Student: How does a binder cover a surface where oily leucines lie among acidic and basic side chains? That is the problem posed by this site on inosose dehydratase from Alphaproteobacteria.

The target sequence is: MDRLSFGVDLITFFHPAFWGVGDHDEIVELARTDGLAFWTRLLDAVQAAGVTGIELTFAPLSWEDAVAAFGSQQAFAAALTARGLCICSGFFAEMEPAGDVTDPATEARLTTRALAYADFLAACGASIMVVGLPLRASPSARPAQFFDLTAAEKIAGLMNRLGAAVATRGVRLALHTEAHSLFAAPRDVDLVMLLTDPAYVHLCPDTAHIVLAGGDPVQLVDRHHDRMIIAHWKDAKGPMPPQAVIDGGIHEAHRPWFCPLGTGRVDWPAWARLLRQRDFRGWAILELDAAPDPVADITQGLTLVRQSLAHTLA

The starting minibinder, 65 residues long, is: MITPERLRRMFRGDEDDVQIFSVLRELIKDPAAHAIIKAYFNGPDGTDYEQKLADLLERLADLIA

Computed backbone of the complex, before any changes:
């Protein structure tokens, strides 16, 4: 298994059941009340799950929250090292809530935030920033809103500029495939990858989100494999209906479609063959979008790898 | 070198799909090819990615023939 290292996106632990509380707001309150205890419990659970890396995400699981909880970047890094952990990547989630990302003031703000994150990642020895693009307009919108070539050229230009900016900090930007975003359907991925510069914009495929969007992760990633620098390993039961309403509830609408690795529609043996055939080396980020027993579910994913995929990946 | 024959080989699967996107990134710089590529991505979406991509490559081969 020398080709792959296994990490986890911390969103996997953002479930009330893991924390013994009633809802997501109470998780946030635990983190605010005693950040050090919160992060200590989190990192102990990640270590127990058997991965060697973490992907940071949004509050209360952000890089800024970690630094605040431990008092410094150096203290946070030491807490990771003590557990045999490192930072494999950071997820930059600020595009979706930012409003009109084509607005120059919004771009300036996002760039400032992304550079601060890139500086932190580089200081921690990490070199990958995973970026989620905004949601699409609902198919029911009137007038109809298209993600046509003109719109995509604006988004690709933004991604090229952002990728070039974080590259000055030694950090590579990778676009995350996300159902119901501008980077979801195979056509959307092909279009944005066509329009972006391979020197600055890379790919982070999420296997489950590709399935939700009606794509085949193996087929899609095979044609863009030279751009892939990290991947989210996640499973899904099948495609969502193409007429799904895209609103503030869309992420909750996704949850019933996600499932533990090996129990959904992702063809994990074919995925493993693809990675081996293309000689992919790097982080495999396990993600369960939020699991009531995240240690057990991560362990199940690693068991799938060890028992079913390791031969193909060797 | 981008030639009609190379594009037609890519349609038949004789070259890696990564090379297809490298070629498309070069061709889109030409205004006539840009219009064809724009029509492909702005046209009806479907589940037959391979046929749609093959149709695109054939139209581009005809353009530069």
């Amino acid at each position: 298994m020398d080709r792959l290292s296994f990490g986890v996106d911390l969103i996997t632990f953002f479930h009330p059941a893991f924390w013994g509380v009633g809802d997501h707001d109470e998780i946030v309150e635990l983190a605010r009340t005693d950040g050090l205890a919160f992060w200590t419990r989190l990192l102990d659970a990640v270590q127990a799950a058997g991965v060697t890396g973490i992907e940071l995400t949004f509050a209360p699981l952000s890089w800024e929250d970690a630094v605040a909880a431990f008092g410094s970047q150096q203290a946070f890094a030491a807490a990771l090292t003590a557990r045999g952990l490192c930072i494999c990547s950071g997820f930059f989630a600020e595009m979706e809530p930012a409003g009109d990302v084509t607005d120059p003031a919004t771009e300036a703000r996002l760039t400032t935030r992304a550079l601060a994150y890139a500086d932190f990642l580089a200081a921690c020895g990490a070199s990958i920033m995973v970026v989620g693009l905004p949601l699409r307009a609902s198919p029911s919108a009137r007038p109809a809103q298209f993600f046509d070539l003109t719109a995509a050229e604006k988004i690709a230009g933004l991604m090229n500029r952002l990728g070039a900016a974080v590259a000055t900090r030694g950090v590579r930007l990778a676009l995350h495939t996300e159902a119901h975003s501008l980077f979801a359907a195979p056509r959307d991925v092909d279009l944005v990858m066509l329009l972006t510069d391979p020197a600055y914009v890379h790919l982070c495929p999420d296997t489950a989100h590709i399935v939700l969007a009606g794509g085949d992760p193996v087929q899609l990633v095979d044609r863009h494999h030279d751009r892939m620098i990290i991947a989210h390993w996640k499973d899904a039961k099948g495609p969502m209906p193409p007429q799904a309403v895209i609103d503030g509830g869309i992420h909750e609408a996704h949850r019933p479609w996600f499932c533990p690795l090996g129990t959904g529609r992702v063809d994990w043996p074919a995925w493993a063959r693809l990675l081996r055939q293309r000689d992919f080396r790097g982080w495999a980020i396990l993600e369960l979008d939020a699991a009531p027993d995240p240690v057990a579910d991560i362990t199940q994913g690693l068991t799938l790898v060890r028992q079913s995929l390791a031969h193909t990946l060797a | 070198m981008i030639t009609p024959e190379r594009l037609r080989r890519m349609f038949r699967g004789d070259e890696d799909d990564v090379q297809i996107f490298s070629v498309l990134r070069e061709l889109i710089k030409d205004p006539a090819a840009h219009a064809i590529i724009k029509a492909y991505f702005n046209g009806p979406d479907g589940t037959d990615y391979e046929q749609k991509l093959a149709d695109l490559l054939e139209r581009l081969a005809d353009l530069i023939a």

Tutor: It has to shield the oily parts from water while leaving the charges with either water or a partner. All structures and outcomes here are computed, and none is backed by measurement.

Student: What does R25P+F41V do to the binder?

Tutor: The pair is predicted to be damaging. In the starting design, R25 on binder helix 2 hydrogen bonds to the backbone of target M193, while F41 on helix 3 lies against target R187, D190, L191 and L194. The mutant has no reliable bound structure. Proline may disturb the helix and valine may cover too little surface, but their effects cannot be separated.

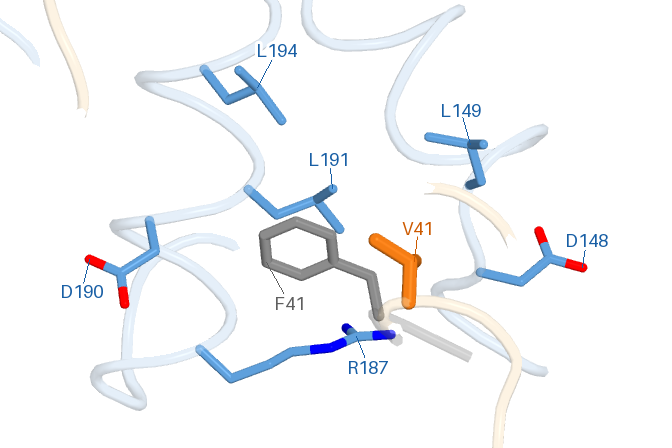
F41V near target R187, D190, L191 and L194, with the old side chain gray, the new one orange and target residues blue. These views use one predicted model apiece and draw its polar contacts as dashes; the text follows the consensus of the predictions, so the two can differ.

Student: And E50N by itself?

Tutor: Predicted binding is weaker. E50, on binder helix 4, hydrogen bonds to target Q219. Asparagine is shorter and neutral, so reach or charge could matter, though the mutant's placement is too uncertain to tell.

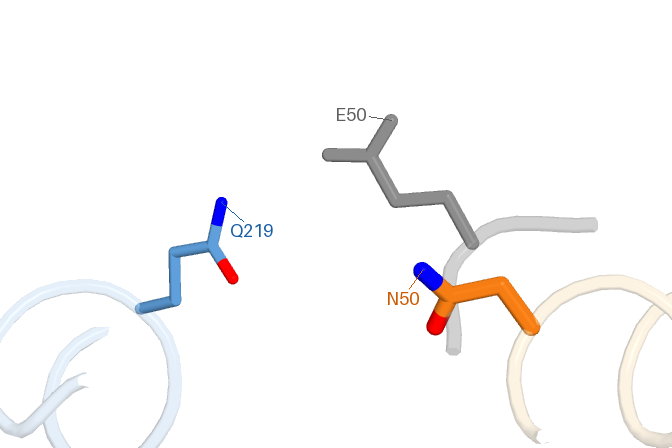
E50N, shown with target Q219.

Student: How does H34V+I37M+F41W fare?

Tutor: It gives a predicted loss. All three swaps fall on binder helix 3, where H34 touches target L149 and hydrogen bonds to E153, and I37 only grazes target L194. Valine cannot make that side-chain bond, and tryptophan may crowd the space F41 fills. Without a dependable model of the complex, both remain guesses.

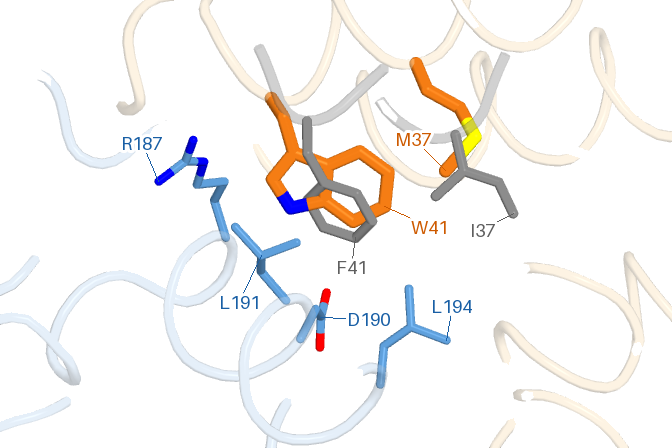
F41W and I37M beside target R187, D190, L191 and L194.

Student: What about F21K?

Tutor: Predicted affinity decreases. F21 projects from binder helix 2 among target D190, L194, R223 and H224. Lysine might seem a partner for D190, but no convincing bound arrangement emerges. A flat ring probably covers this patch better than a flexible chain whose charge is costly to bury.

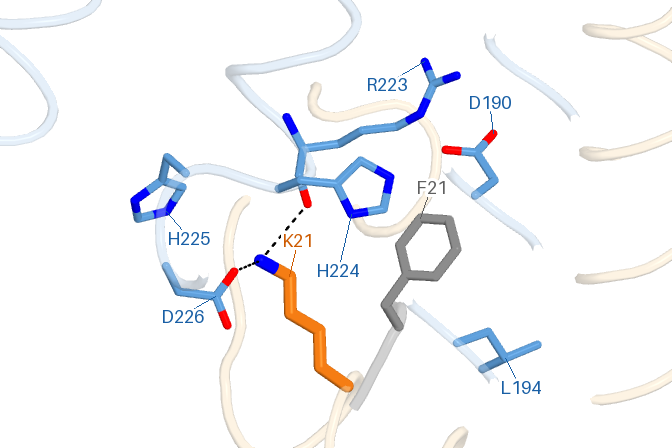
F21K among target D190, L194, R223 and H224.

Student: What happens with D17K+R25Y?

Tutor: This mutant is also predicted to be damaging. Binder D17, on helix 2, rests against target R223, so lysine could introduce repulsion. Tyrosine may also forfeit R25's bond to the target backbone. The new contacts cannot be placed reliably, leaving the cause open.

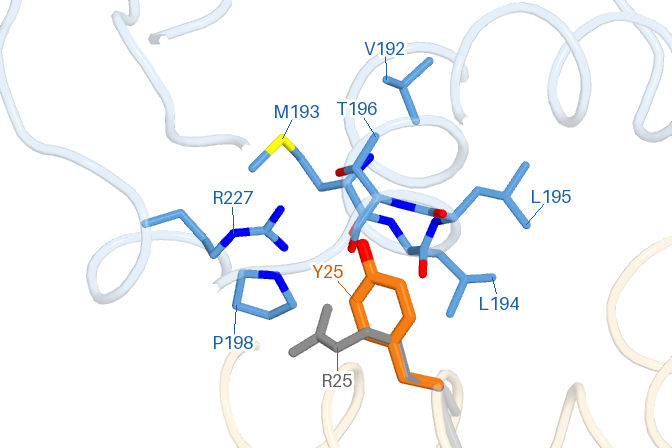
R25Y laid onto the earlier design's pose, near target M193, L194, P198 and R227.

Student: And F41W+N42Y+Y49W?

Tutor: Predicted binding is weaker, so the start remains the best design so far. Binder N42, on helix 3, touches target D148 and hydrogen bonds to the L149 backbone, while Y49, on helix 4, skims target D190 and R223. Three larger side chains may not fit, although there is no trustworthy structure to confirm it.

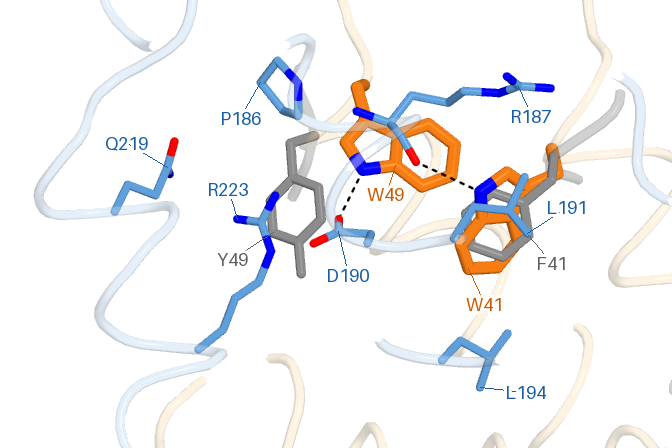
F41W and Y49W with target R187, D190, L194 and R223.

Student: What does N42E do alone?

Tutor: It is predicted to be advantageous and becomes the best design so far. The contacts do not explain why: glutamate loses the bond to the target L149 backbone and stays against D148, which shares its charge.

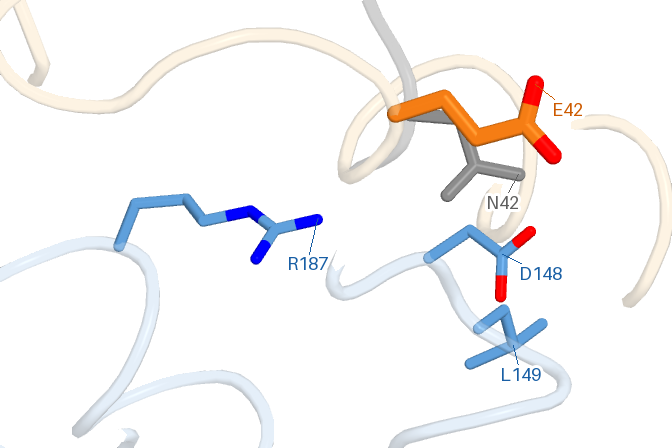
N42E beside target D148, L149 and R187.

Student: With E42 in place, how does P4A fare?

Tutor: It is predicted to be tolerated, with essentially no change, and is not carried forward. Neither residue at this helix 1 position keeps contact with the target. Binder E50 gains a touch with target Q219, to no evident benefit.

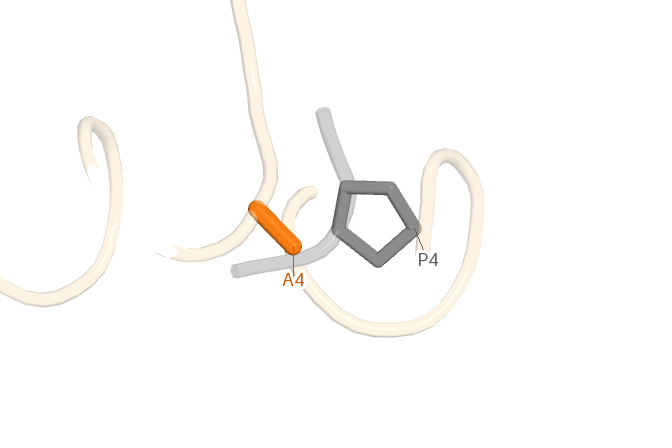
P4A, with no target residue near enough to draw.

Student: And E42D?

Tutor: That brings a large predicted gain and is kept. Aspartate, one methylene shorter, restores the bond to the target L149 backbone, touches F146 and forms a salt bridge with R187, despite remaining near D148. It seems to combine asparagine's reach with a useful negative charge. Elsewhere, binder L24 now meets target L194, R25 bonds to that leucine's backbone, and K38 bonds to target T150, suggesting a closer overall fit.

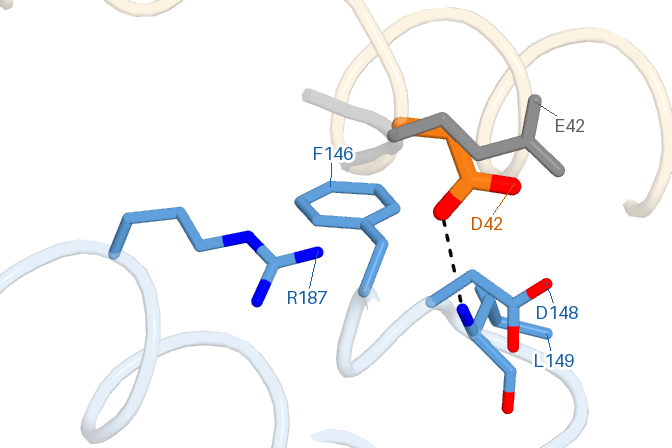
E42D with target F146, D148, L149 and R187.

Student: What comes of adding V18Y+L24M+R25Q?

Tutor: Predicted affinity decreases sharply, although these helix 2 swaps look harmless locally. Y18 retains target H225 and D226, and M24 retains L194. Q25 keeps arginine's backbone bonds, adds one to target T196 and removes a positive charge near R227. Elsewhere, binder E50 gains a salt bridge with target R223, but binder D17, K38 and D42 lose their contacts with R223, T150 and F146, respectively. The binder may sit differently, and no single swap can be blamed.

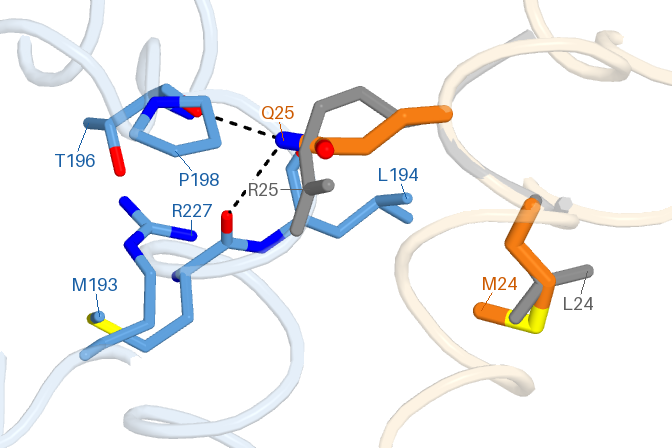
R25Q and L24M near target M193, L194, T196, P198 and R227.

Student: How about D16N+K38W?

Tutor: Predicted binding is much weaker. D16, in a binder loop, forms a salt bridge with target R278, which neutral asparagine hardly touches. On helix 3, tryptophan keeps contact with target L149 and reaches E153 and L195, but gives up lysine's bond to T150. Binder D17, V18 and L24 also lose contacts, while E50 pairs with target R223. The additions apparently fail to repay the losses.

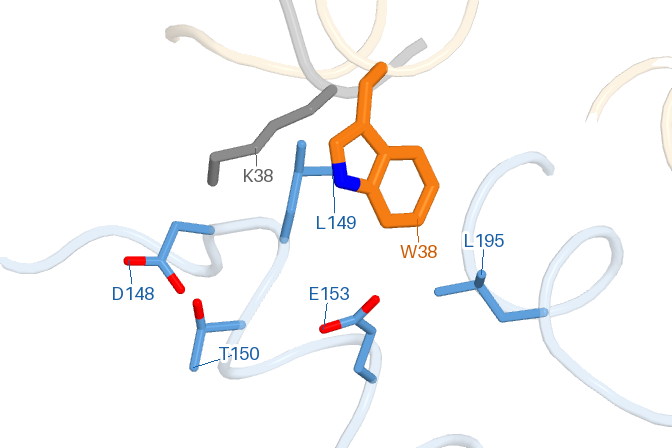
K38W beside target L149, T150, E153 and L195.

Student: What does P44Q do?

Tutor: The swap is predicted to be damaging. This binder loop proline has no lasting target contact, and glutamine merely brushes target F146 and R187. Binder E50 again pairs with target R223, but binder L24, D42 and Y49 lose touch with L194, F146 and R223, respectively. Proline's rigidity may help position the neighboring helices.

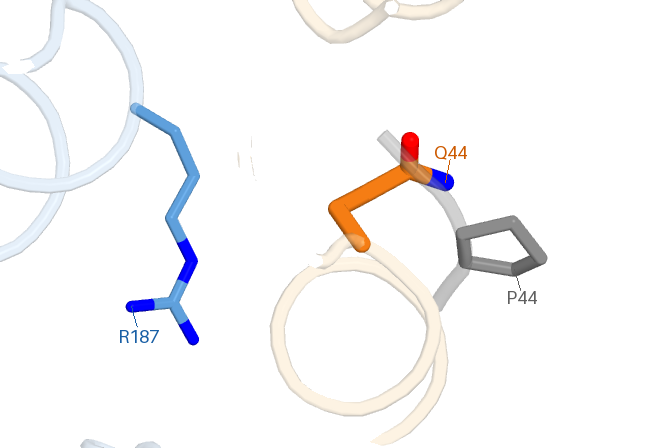
P44Q, shown with target R187.

Student: And D17P+E50D?

Tutor: Predicted affinity increases, making this the best design so far. P17 keeps the contact with target R223 and adds D222, while binder D16 and V18 gain contacts with target H225 and H224, respectively. Proline often suits the start of a helix, and here it removes an acid near D222. Position 50 stays acidic, with no steady target contact just before or after the swap. The contacts point toward position 17, but neither swap is tested alone.

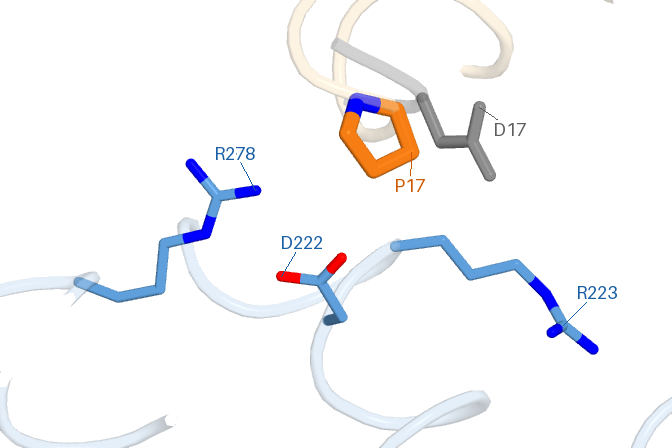
D17P near target D222, R223 and R278.

Student: From there, what about F11A+P17L+A39E?

Tutor: The result is a predicted gain, and all three swaps are kept. L17 lies against target R223 but no longer D222. Binder positions 11, on helix 1, and 39, on helix 3, make no sustained target contact before or after. Binder R25 adds a bond to the target T196 backbone, while D16 loses target H225 and V18 loses H224. These mixed changes do not clearly explain the result.

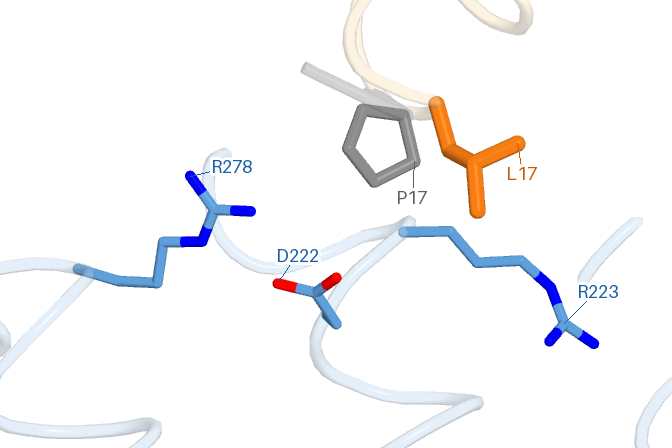
P17L near target D222, R223 and R278.

Student: Which design ranks best overall?

Tutor: That last mutant, which is F11A+D17L+A39E+N42D+E50D relative to the start. Its interface is confidently modelled, and its predicted binding is much stronger than the starting design's.

Its sequence is: MITPERLRRMARGDEDLVQIFSVLRELIKDPAAHAIIKEYFDGPDGTDYDQKLADLLERLADLIA

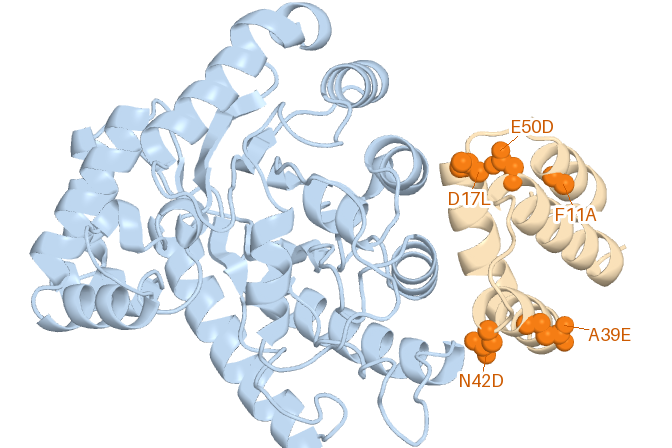
The whole final complex, with the target pale blue, the binder pale orange and side chains that differ from the start as orange spheres.

Student: So what does this target want from a binder?

Tutor: The predictions favor a nonpolar center: binder F21 against target D190, R223 and H224, F41 over L191 and L194, and L24 against L194. Binder L17 and V18 extend that surface around target R223.

Around it they favor polar groups with suitable reach. The clearest case is a short acid at binder position 42, meeting both target R187 and the L149 backbone. In the best model, binder D16 also pairs with target R278, and R25 bonds to the target backbone around L194. Binder H34 bonds to target E153, K38 to T150, and Y49 to D190 and R223. Apart from position 42, none of these polar roles is isolated by a single swap.

The predictions disfavor lysine at binder position 21, glutamine in place of P44 and asparagine at 50. Combinations that replace R25 or F41, or put large aromatics at 18 or 38, also fare poorly. Extra local contacts can come with losses elsewhere, so judge each swap across the whole interface.